# Reviewing a nanobody against a Clostridium botulinum CHAP domain-containing protein

The starting design is a 116-residue nanobody with no dependable placement on its target, a CHAP domain-containing protein from Clostridium botulinum. All structures and binding effects here are computed predictions, not experimental findings.

Target sequence: MNKRRGLIQYRNGENEKPKVDDLLVFTDTEFGHVVIVTEVGDDYIEVIQQNMGSSSRDKFTLKYKNKKYFIGGKRSPAGWLRKANYN

Starting binder: QVQLVESGGGLVQPRGSLRLSCAASGFIFEFYRMSWYRQAPGKEREMVSTISPAGNSTNYSDSVKGRFTISRDNAKNTVYLHMNSLKPEDTAVYYCNARFLGLNPWGQGTQVTVSS

Predicted complex (target, then binder):
């Protein structure tokens, strides 16, 4: 049984606001790539990723338009994942 | 509910062509790497082709390179396998597979038979 069954998927540009601890999904590489949301501001998202034994931070725009949330900037994720509560 | 449904199989003569389709539902299709596998009777299921989530990277087994083309249409939640120059050894049930992190759903398969 796969331990990732409890991840709820959200598409970028839909009505769910990203939250701290969500995983942003980037699909512009062969295998995909995820980064962890560490901060949600009014107009920005900060993330952290582990790379080669070090961590790097990055920042994306957050826009709310027509009741929808868009993460963008230098790259746009396809969406994000959130851990579901099983209790 | 997660579902992958293959179609387009059938009986075809050698050197003929077929296009297989796999329609996906119940998940966010563009997150998933998509693949075609095939299984002949009594043999292990084998990879035929894969395509990245965005559709910008593809891979093929040596046995089908130059003859088969994988593609996807993320707006229609569909992956395709264009099969040309078909040979009797291509006879198999063809399965659609999706993979994203630990999730790995499979379709039910579509039969391709290349006549002798």
């Amino acid at each position: 049984m796969n331990k990732r069954r409890g991840l709820i998927q959200y598409r970028n540009g839909e009505n769910e606001k990203p939250k701290v601890d969500d995983l942003l999904v980037f699909t512009d590489t062969e295998f995909g790539h995820v980064v962890i949301v560490t901060e949600v501001g009014d107009d920005y998202i900060e993330v952290i990723q582990q790379n080669m034994g070090s961590s790097s931070r990055d920042k994306f725009t957050l826009k709310y338009k027509n009741k929808k949330y868009f993460i963008g900037g230098k790259r746009s994720p396809a969406g994000w994942l959130r851990k579901a509560n099983y209790n | 509910q997660v579902q992958l449904v293959e179609s387009g199989g059938g009986l075809v003569q050698p050197r003929g062509s077929l296009r297989l389709s796999c329609a996906a539902s119940g998940f966010i299709f563009e997150f998933y790497r998509m693949s075609w596998y095939r299984q002949a009777p009594g043999k292990e299921r084998e990879m035929v082709s894969t395509i990245s989530p965005a559709g910008n990277s593809t891979n093929y087994s040596d046995s089908v390179k130059g003859r088969f083309t994988i593609s996807r249409d993320n707006a229609k939640n569909t992956v395709y396998l264009h099969m040309n120059s078909l040979k009797p050894e291509d006879t198999a049930v063809y399965y659609c597979n999706a993979r994203f992190l630990g999730l790995n759903p499979w379709g039910q398969g579509t039969q391709v038979t290349v006549s002798s």

Residues are numbered sequentially along each chain, not by an antibody scheme. Each round changes the best design so far within its binding loops, CDR1 to CDR3.

## Round 1: F100V and L103D

When you put F100V and L103D into the binder, predicted affinity falls. CDR3 trades an aromatic ring for a small branched group and a leucine for an acid. Neither version docks reliably, so contacts cannot explain the loss.

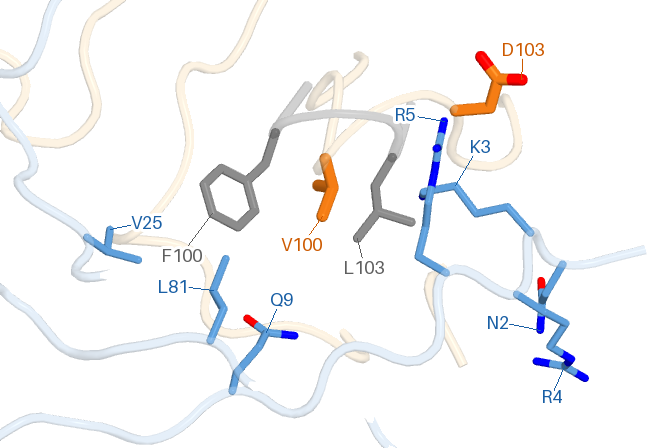
F100V and L103D with target R4, R5, Q9, V25 and L81, showing old side chains in gray, new ones in orange and target residues in blue. Here and below, any dashes link polar atoms that lie close in one sampled model; the text goes by what most predictions agree on, which may be fewer bonds.

## Round 2: S52T

With S52T in place, predicted binding stays about level. Threonine keeps this CDR2 hydroxyl and adds a methyl group. The placement remains uncertain, and serine stays.

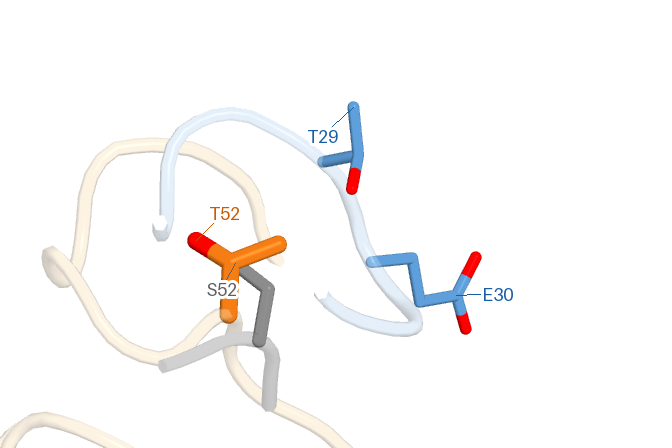
S52T with target T29 and E30.

## Round 3: F31K and S57F

The thing to know about F31K with S57F is that the pair weakens the modelled interaction. CDR1 swaps a ring for a positive charge while CDR2 gains a ring, with no trustworthy interface to show which matters.

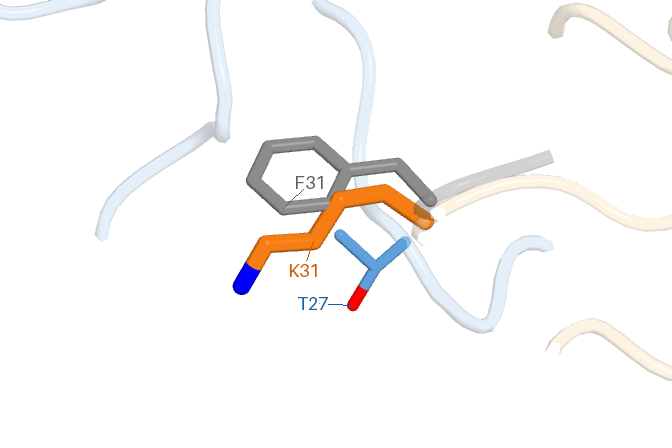
F31K with target T27, the old binder laid onto the new pose.

## Round 4: E30R and L103Y

On the matter of E30R and L103Y, predicted binding suffers. The changes reverse a charge in CDR1 and enlarge a side chain in CDR3. The binder still has no settled position, leaving the cause open.

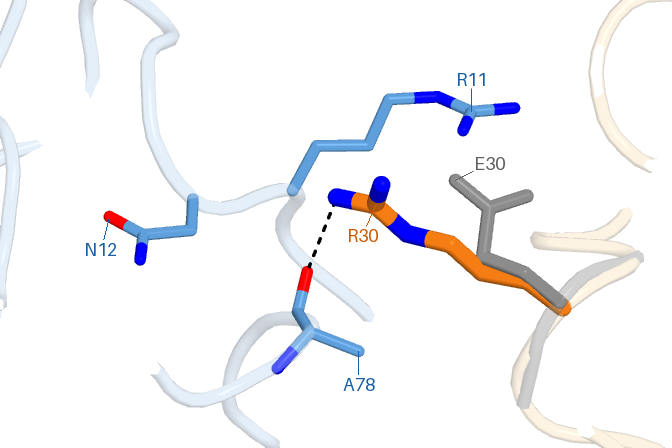
E30R with target R11, N12 and A78.

## Round 5: F31L and Y32H

Against the best design so far, the variant with F31L and Y32H loses on predicted affinity. Two neighboring CDR1 aromatics become smaller. Lost ring surface may be the cost, but no reliable contacts confirm it.

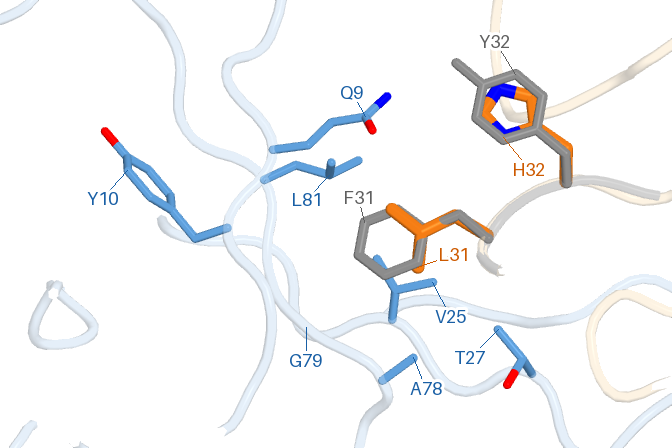
F31L and Y32H with target Q9, V25, A78, G79 and L81.

## Round 6: I28S and G102Y

When you put I28S and G102Y into the binder, computed affinity falls. A hydrophobic CDR1 residue turns small and polar, and a flexible CDR3 glycine turns bulky. The docking is too uncertain to separate their effects.

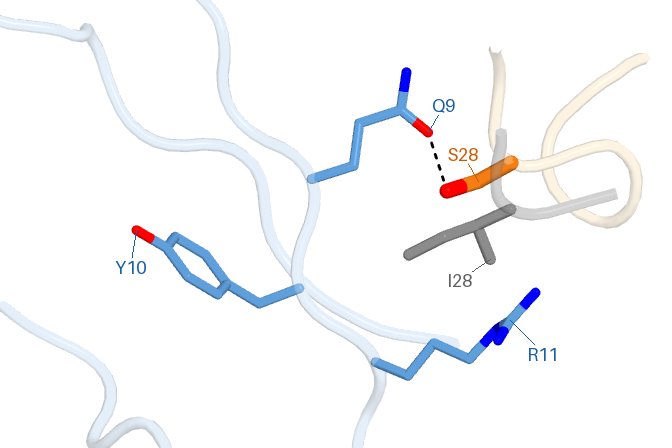
I28S with target Q9, Y10 and R11.

## Round 7: F31L

With F31L alone in place, predicted binding falls, and the starting design stands. Leucine is also hydrophobic, so this CDR1 position seems to prefer phenylalanine's size or flat shape, although neither version is placed well enough to show why.

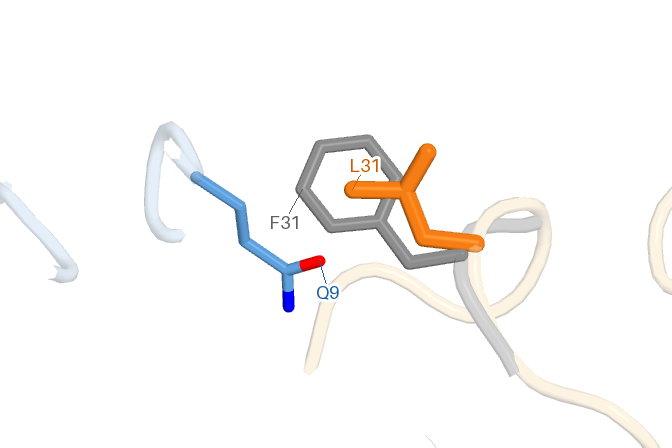
F31L with target Q9, the old binder laid onto the new pose.

## Round 8: P53G

The thing to know about P53G is that it greatly strengthens the predicted interaction. The binder now takes a well-defined position, with G53 in CDR2 making a backbone-to-backbone hydrogen bond to target T27. Proline restricts the backbone and lacks an amide hydrogen, so glycine plausibly frees CDR2 to fit against the target loop.

Nearby, binder A54 also bonds to target T27, and binder N56 to the backbone of target D28. Binder F31 rests on target Q9, V25, A78, G79 and L81, a largely nonpolar patch of strands. P53G is carried forward.

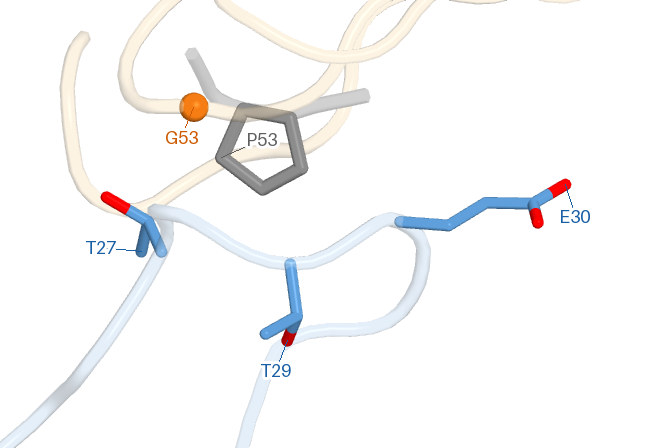
P53G with target T27, T29 and E30.

## Round 9: R33N and L101V

On the matter of R33N and L101V, predicted binding suffers badly. Beforehand, R33 in CDR1 lies against target F31, and L101 in CDR3 grazes target L81. With both shortened, the defined placement is gone. Arginine's flat, charged end suits an aromatic face, so its removal may be costly, but the pair does not isolate it.

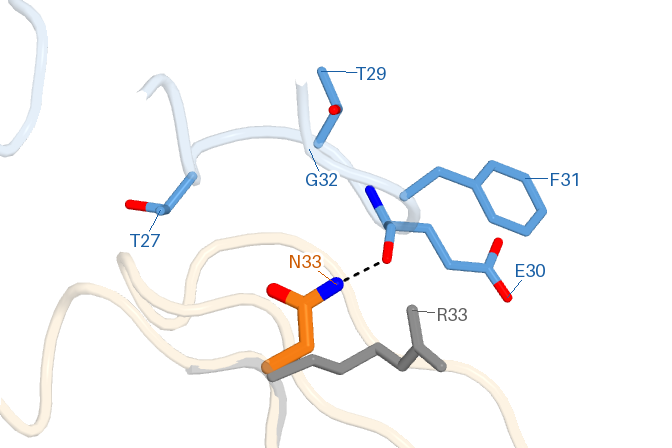
R33N with target T27, T29, E30, F31 and G32.

## Round 10: S57H and F100Y

Against the best design so far, the variant with S57H and F100Y loses on predicted affinity. H57 in CDR2 keeps serine's contact with target E30, adds target T29 and hydrogen-bonds to the backbone of target D28. Y100 in CDR3 meets target V25 and L81 as phenylalanine does.

Elsewhere, binder E30 loses its backbone hydrogen bond to target T27. That loss, or a hydroxyl beside nonpolar residues, may outweigh the added contacts.

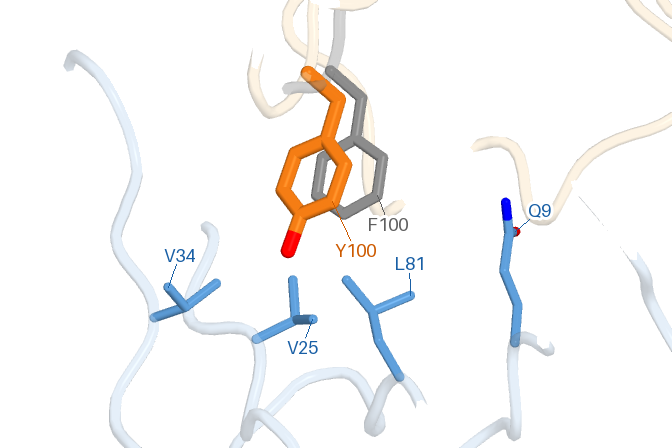
F100Y with target Q9, V25, V34 and L81.

## Round 11: F31L and A54S

When you put F31L and A54S into the binder, predicted affinity falls sharply. The changes affect both the ring on the strand patch and the CDR2 residue lying along target T27 and D28, and the binder no longer docks reliably. Round 7 makes F31L a likely contributor, though A54S is not tested alone.

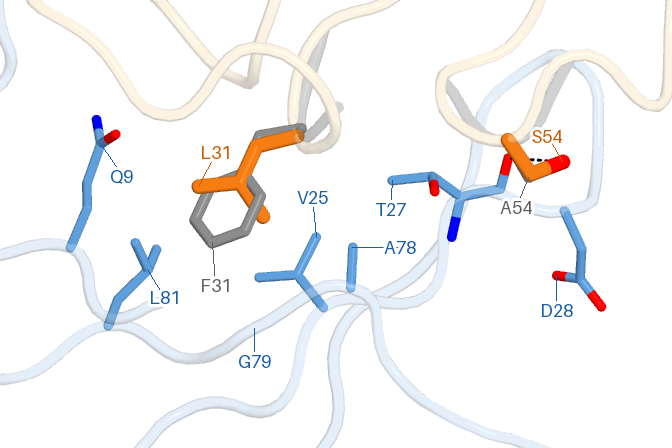
F31L and A54S with target Q9, V25, T27, D28 and L81.

## Round 12: F27T and G53D

With F27T and G53D in place, modelled binding falls steeply, and the placement becomes uncertain. Aspartate may crowd the spot where binder G53 bonds to target T27, or be repelled by the acidic target loop. Binder F27 has no lasting target contact but could support the shape of CDR1.

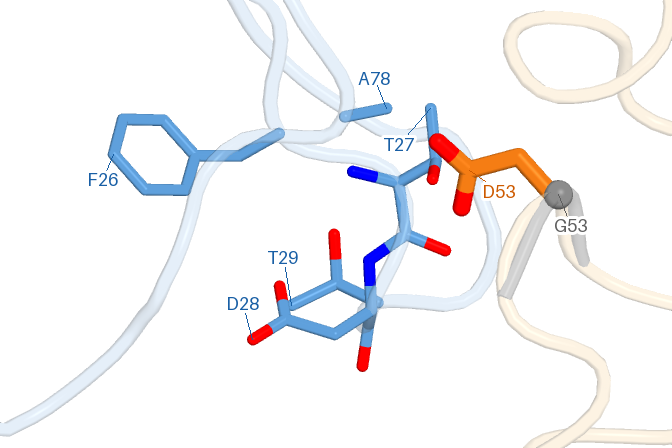
G53D with target F26, T27, D28 and T29, the variant laid onto the earlier design's pose.

## Round 13: F29Y and F31D

The thing to know about F29Y with F31D is that the pair greatly weakens the predicted interaction. In CDR1, F29 only brushes target R11, whereas F31 covers the strand patch. The variant has no dependable placement, plausibly because burying a charge on that patch is costly, though F29Y may contribute.

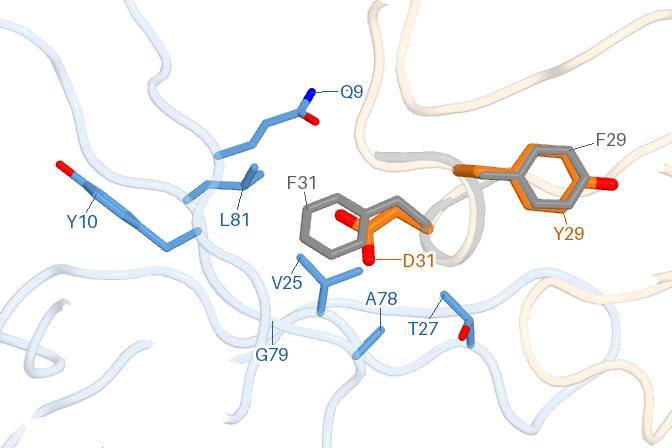
F31D and F29Y with target Q9, Y10, V25 and L81, the variant laid onto the earlier design's pose.

## Round 14: F29I and S52A

On the matter of F29I and S52A, predicted binding suffers heavily, and the docking becomes unreliable. Binder F29 makes only glancing contact with target R11, as does binder S52 with target T27, T29 and E30. These contacts do not explain so large a loss; the ring or the hydroxyl may help shape its own loop.

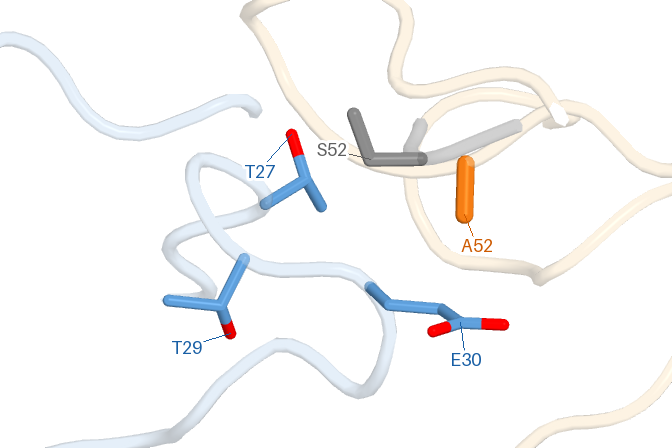
S52A with target T27, T29 and E30.

## Round 15: G53N and N104Q

Against the best design so far, the variant with G53N and N104Q loses by a wide margin on predicted affinity. It has no settled position. Beforehand, N104 in CDR3 makes no consistent target contact, while binder G53 bonds to target T27. With round 12, this suggests that position 53 tolerates a side chain poorly, charged or not, although both tests include a second change.

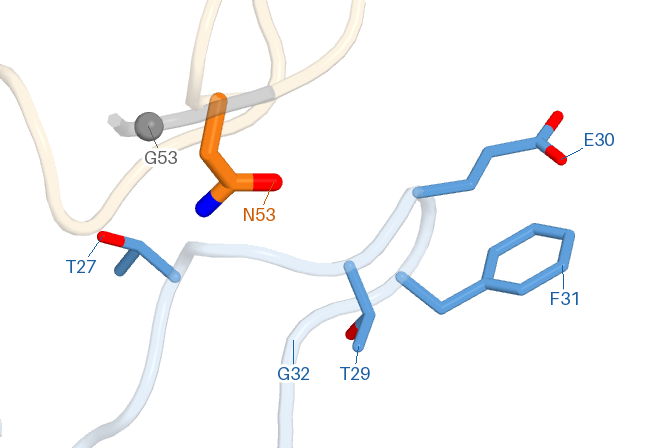
G53N with target T27, T29, E30, F31 and G32.

## Round 16: F31Y and L103W

When you put F31Y and L103W into the binder, computed affinity falls sharply, and the defined placement is lost. Tyrosine keeps the CDR1 ring, but its hydroxyl may not fit the strand patch. Binder L103 has no regular target partner, yet a bulky tryptophan there could disturb CDR3.

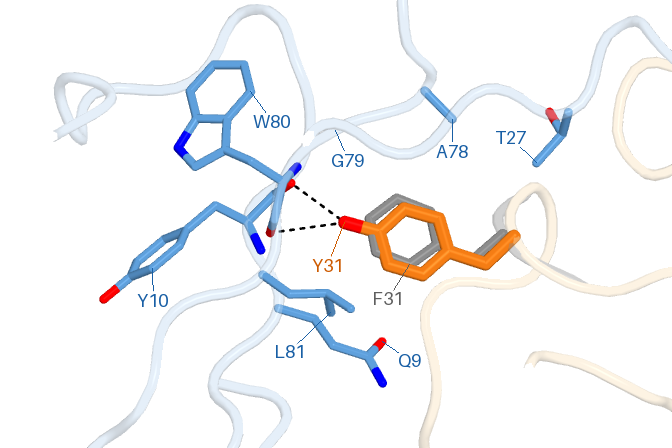
F31Y with target Q9, A78, G79, W80 and L81.

## Round 17: N56Y

With N56Y in place, predicted binding falls. Tyrosine still lies against target D28 but lacks asparagine's hydrogen bond to that residue's backbone. A compact amide seems to suit this CDR2 position better than a large ring. The best design so far still carries only P53G.

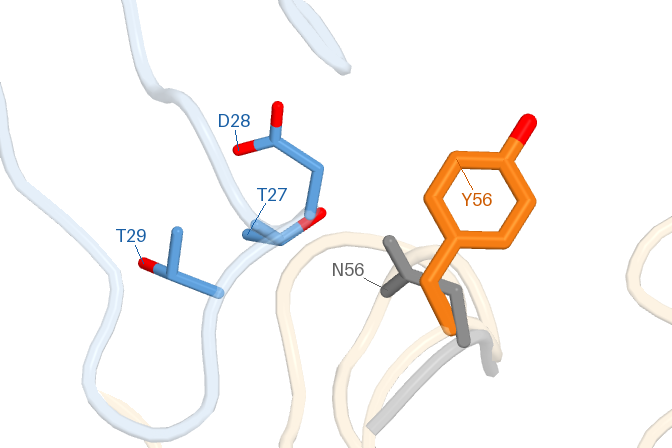
N56Y with target T27, D28 and T29.

## Round 18: S52N and A54R

The thing to know about S52N with A54R is that the pair strengthens the predicted interaction. Where serine only skims the target loop, binder N52 hydrogen-bonds to the backbone of target T27 and T29 and sits against target T29 and E30. Its longer amide plausibly reaches groups that serine cannot.

Binder R54 keeps the backbone-to-backbone bond with target T27 and the contact with target D28, though not alanine's other bond to T27. Its charge may suit the acidic loop, but no salt bridge appears. Binder G53 also loses its bond to target T27, and binder N56 its packing against target D28. Both CDR2 changes are carried forward, with their separate effects unknown.

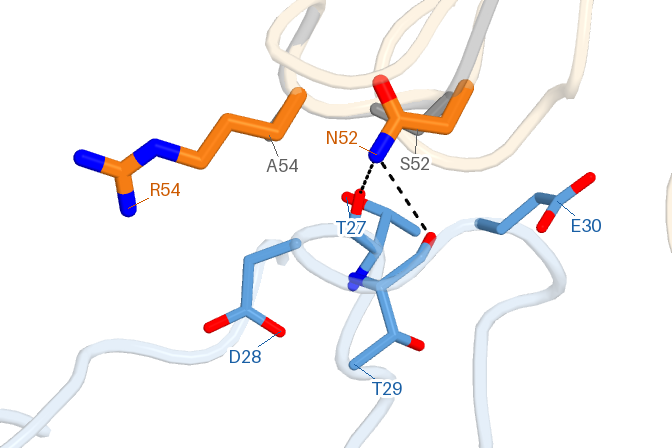
S52N and A54R with target T27, D28, T29 and E30.

## Round 19: F100L and G102D

On the matter of F100L and G102D, predicted binding improves. In CDR3, L100 keeps the contact with target L81 but gives up target V25, and position 102 has no persistent partner before or after.

The gains lie elsewhere: binder Y32 hydrogen-bonds to target Q9, and binder L101 settles against target V34. Meanwhile, the bonds from binder E30 to target T27 and from binder N56 to target D28 disappear. A small reseating may explain the improvement, but neither change can be credited alone. Both are kept.

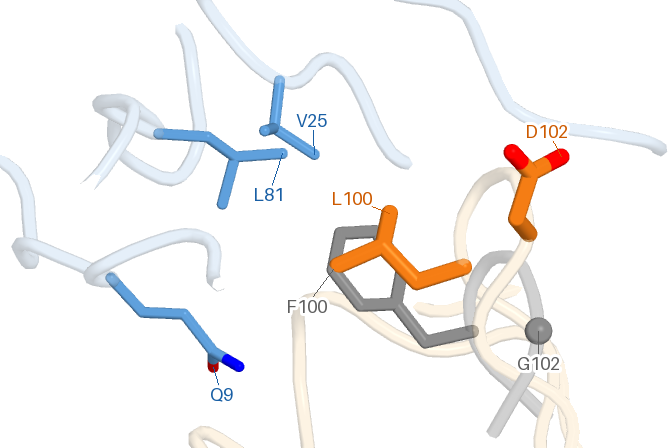
F100L and G102D with target Q9, V25 and L81.

## The resulting design and what the target wants

The best design overall carries S52N, P53G, A54R, F100L and G102D. It is predicted to bind far better than the start, through a confidently modelled interface.

Final binder: QVQLVESGGGLVQPRGSLRLSCAASGFIFEFYRMSWYRQAPGKEREMVSTINGRGNSTNYSDSVKGRFTISRDNAKNTVYLHMNSLKPEDTAVYYCNARLLDLNPWGQGTQVTVSS

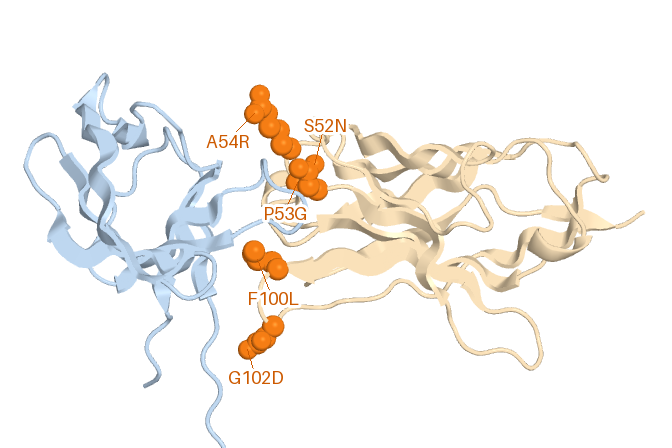
The whole final complex, with the target in pale blue, the binder in pale orange and side chains that differ from the start as orange spheres.

On the target's strands, the predictions favor hydrophobic cover, centered on phenylalanine at binder position 31, with leucines at 100 and 101 meeting target L81 and V34. Alongside, binder I28 lies along target Q9, Y10 and R11, binder Y32 bonds to target Q9, and binder E30 forms a salt bridge with target R11.

On the target loop from T27 to F31, they favor hydrogen bonds to the backbone, supplied by an asparagine at binder position 52 and the main chain of binder R54. Glycine between them probably matters for its flexibility or small size, since its own bond proves dispensable. Binder R33 provides a long side chain against target F31.

The predictions argue against proline at binder position 53, leucine at 31 and tyrosine at 56. Paired changes also caution, less directly, against charged or polar residues at 31, aspartate or asparagine at 53, and shortening R33. Added contacts alone do not ensure better predicted binding, so judge each change across the whole interface.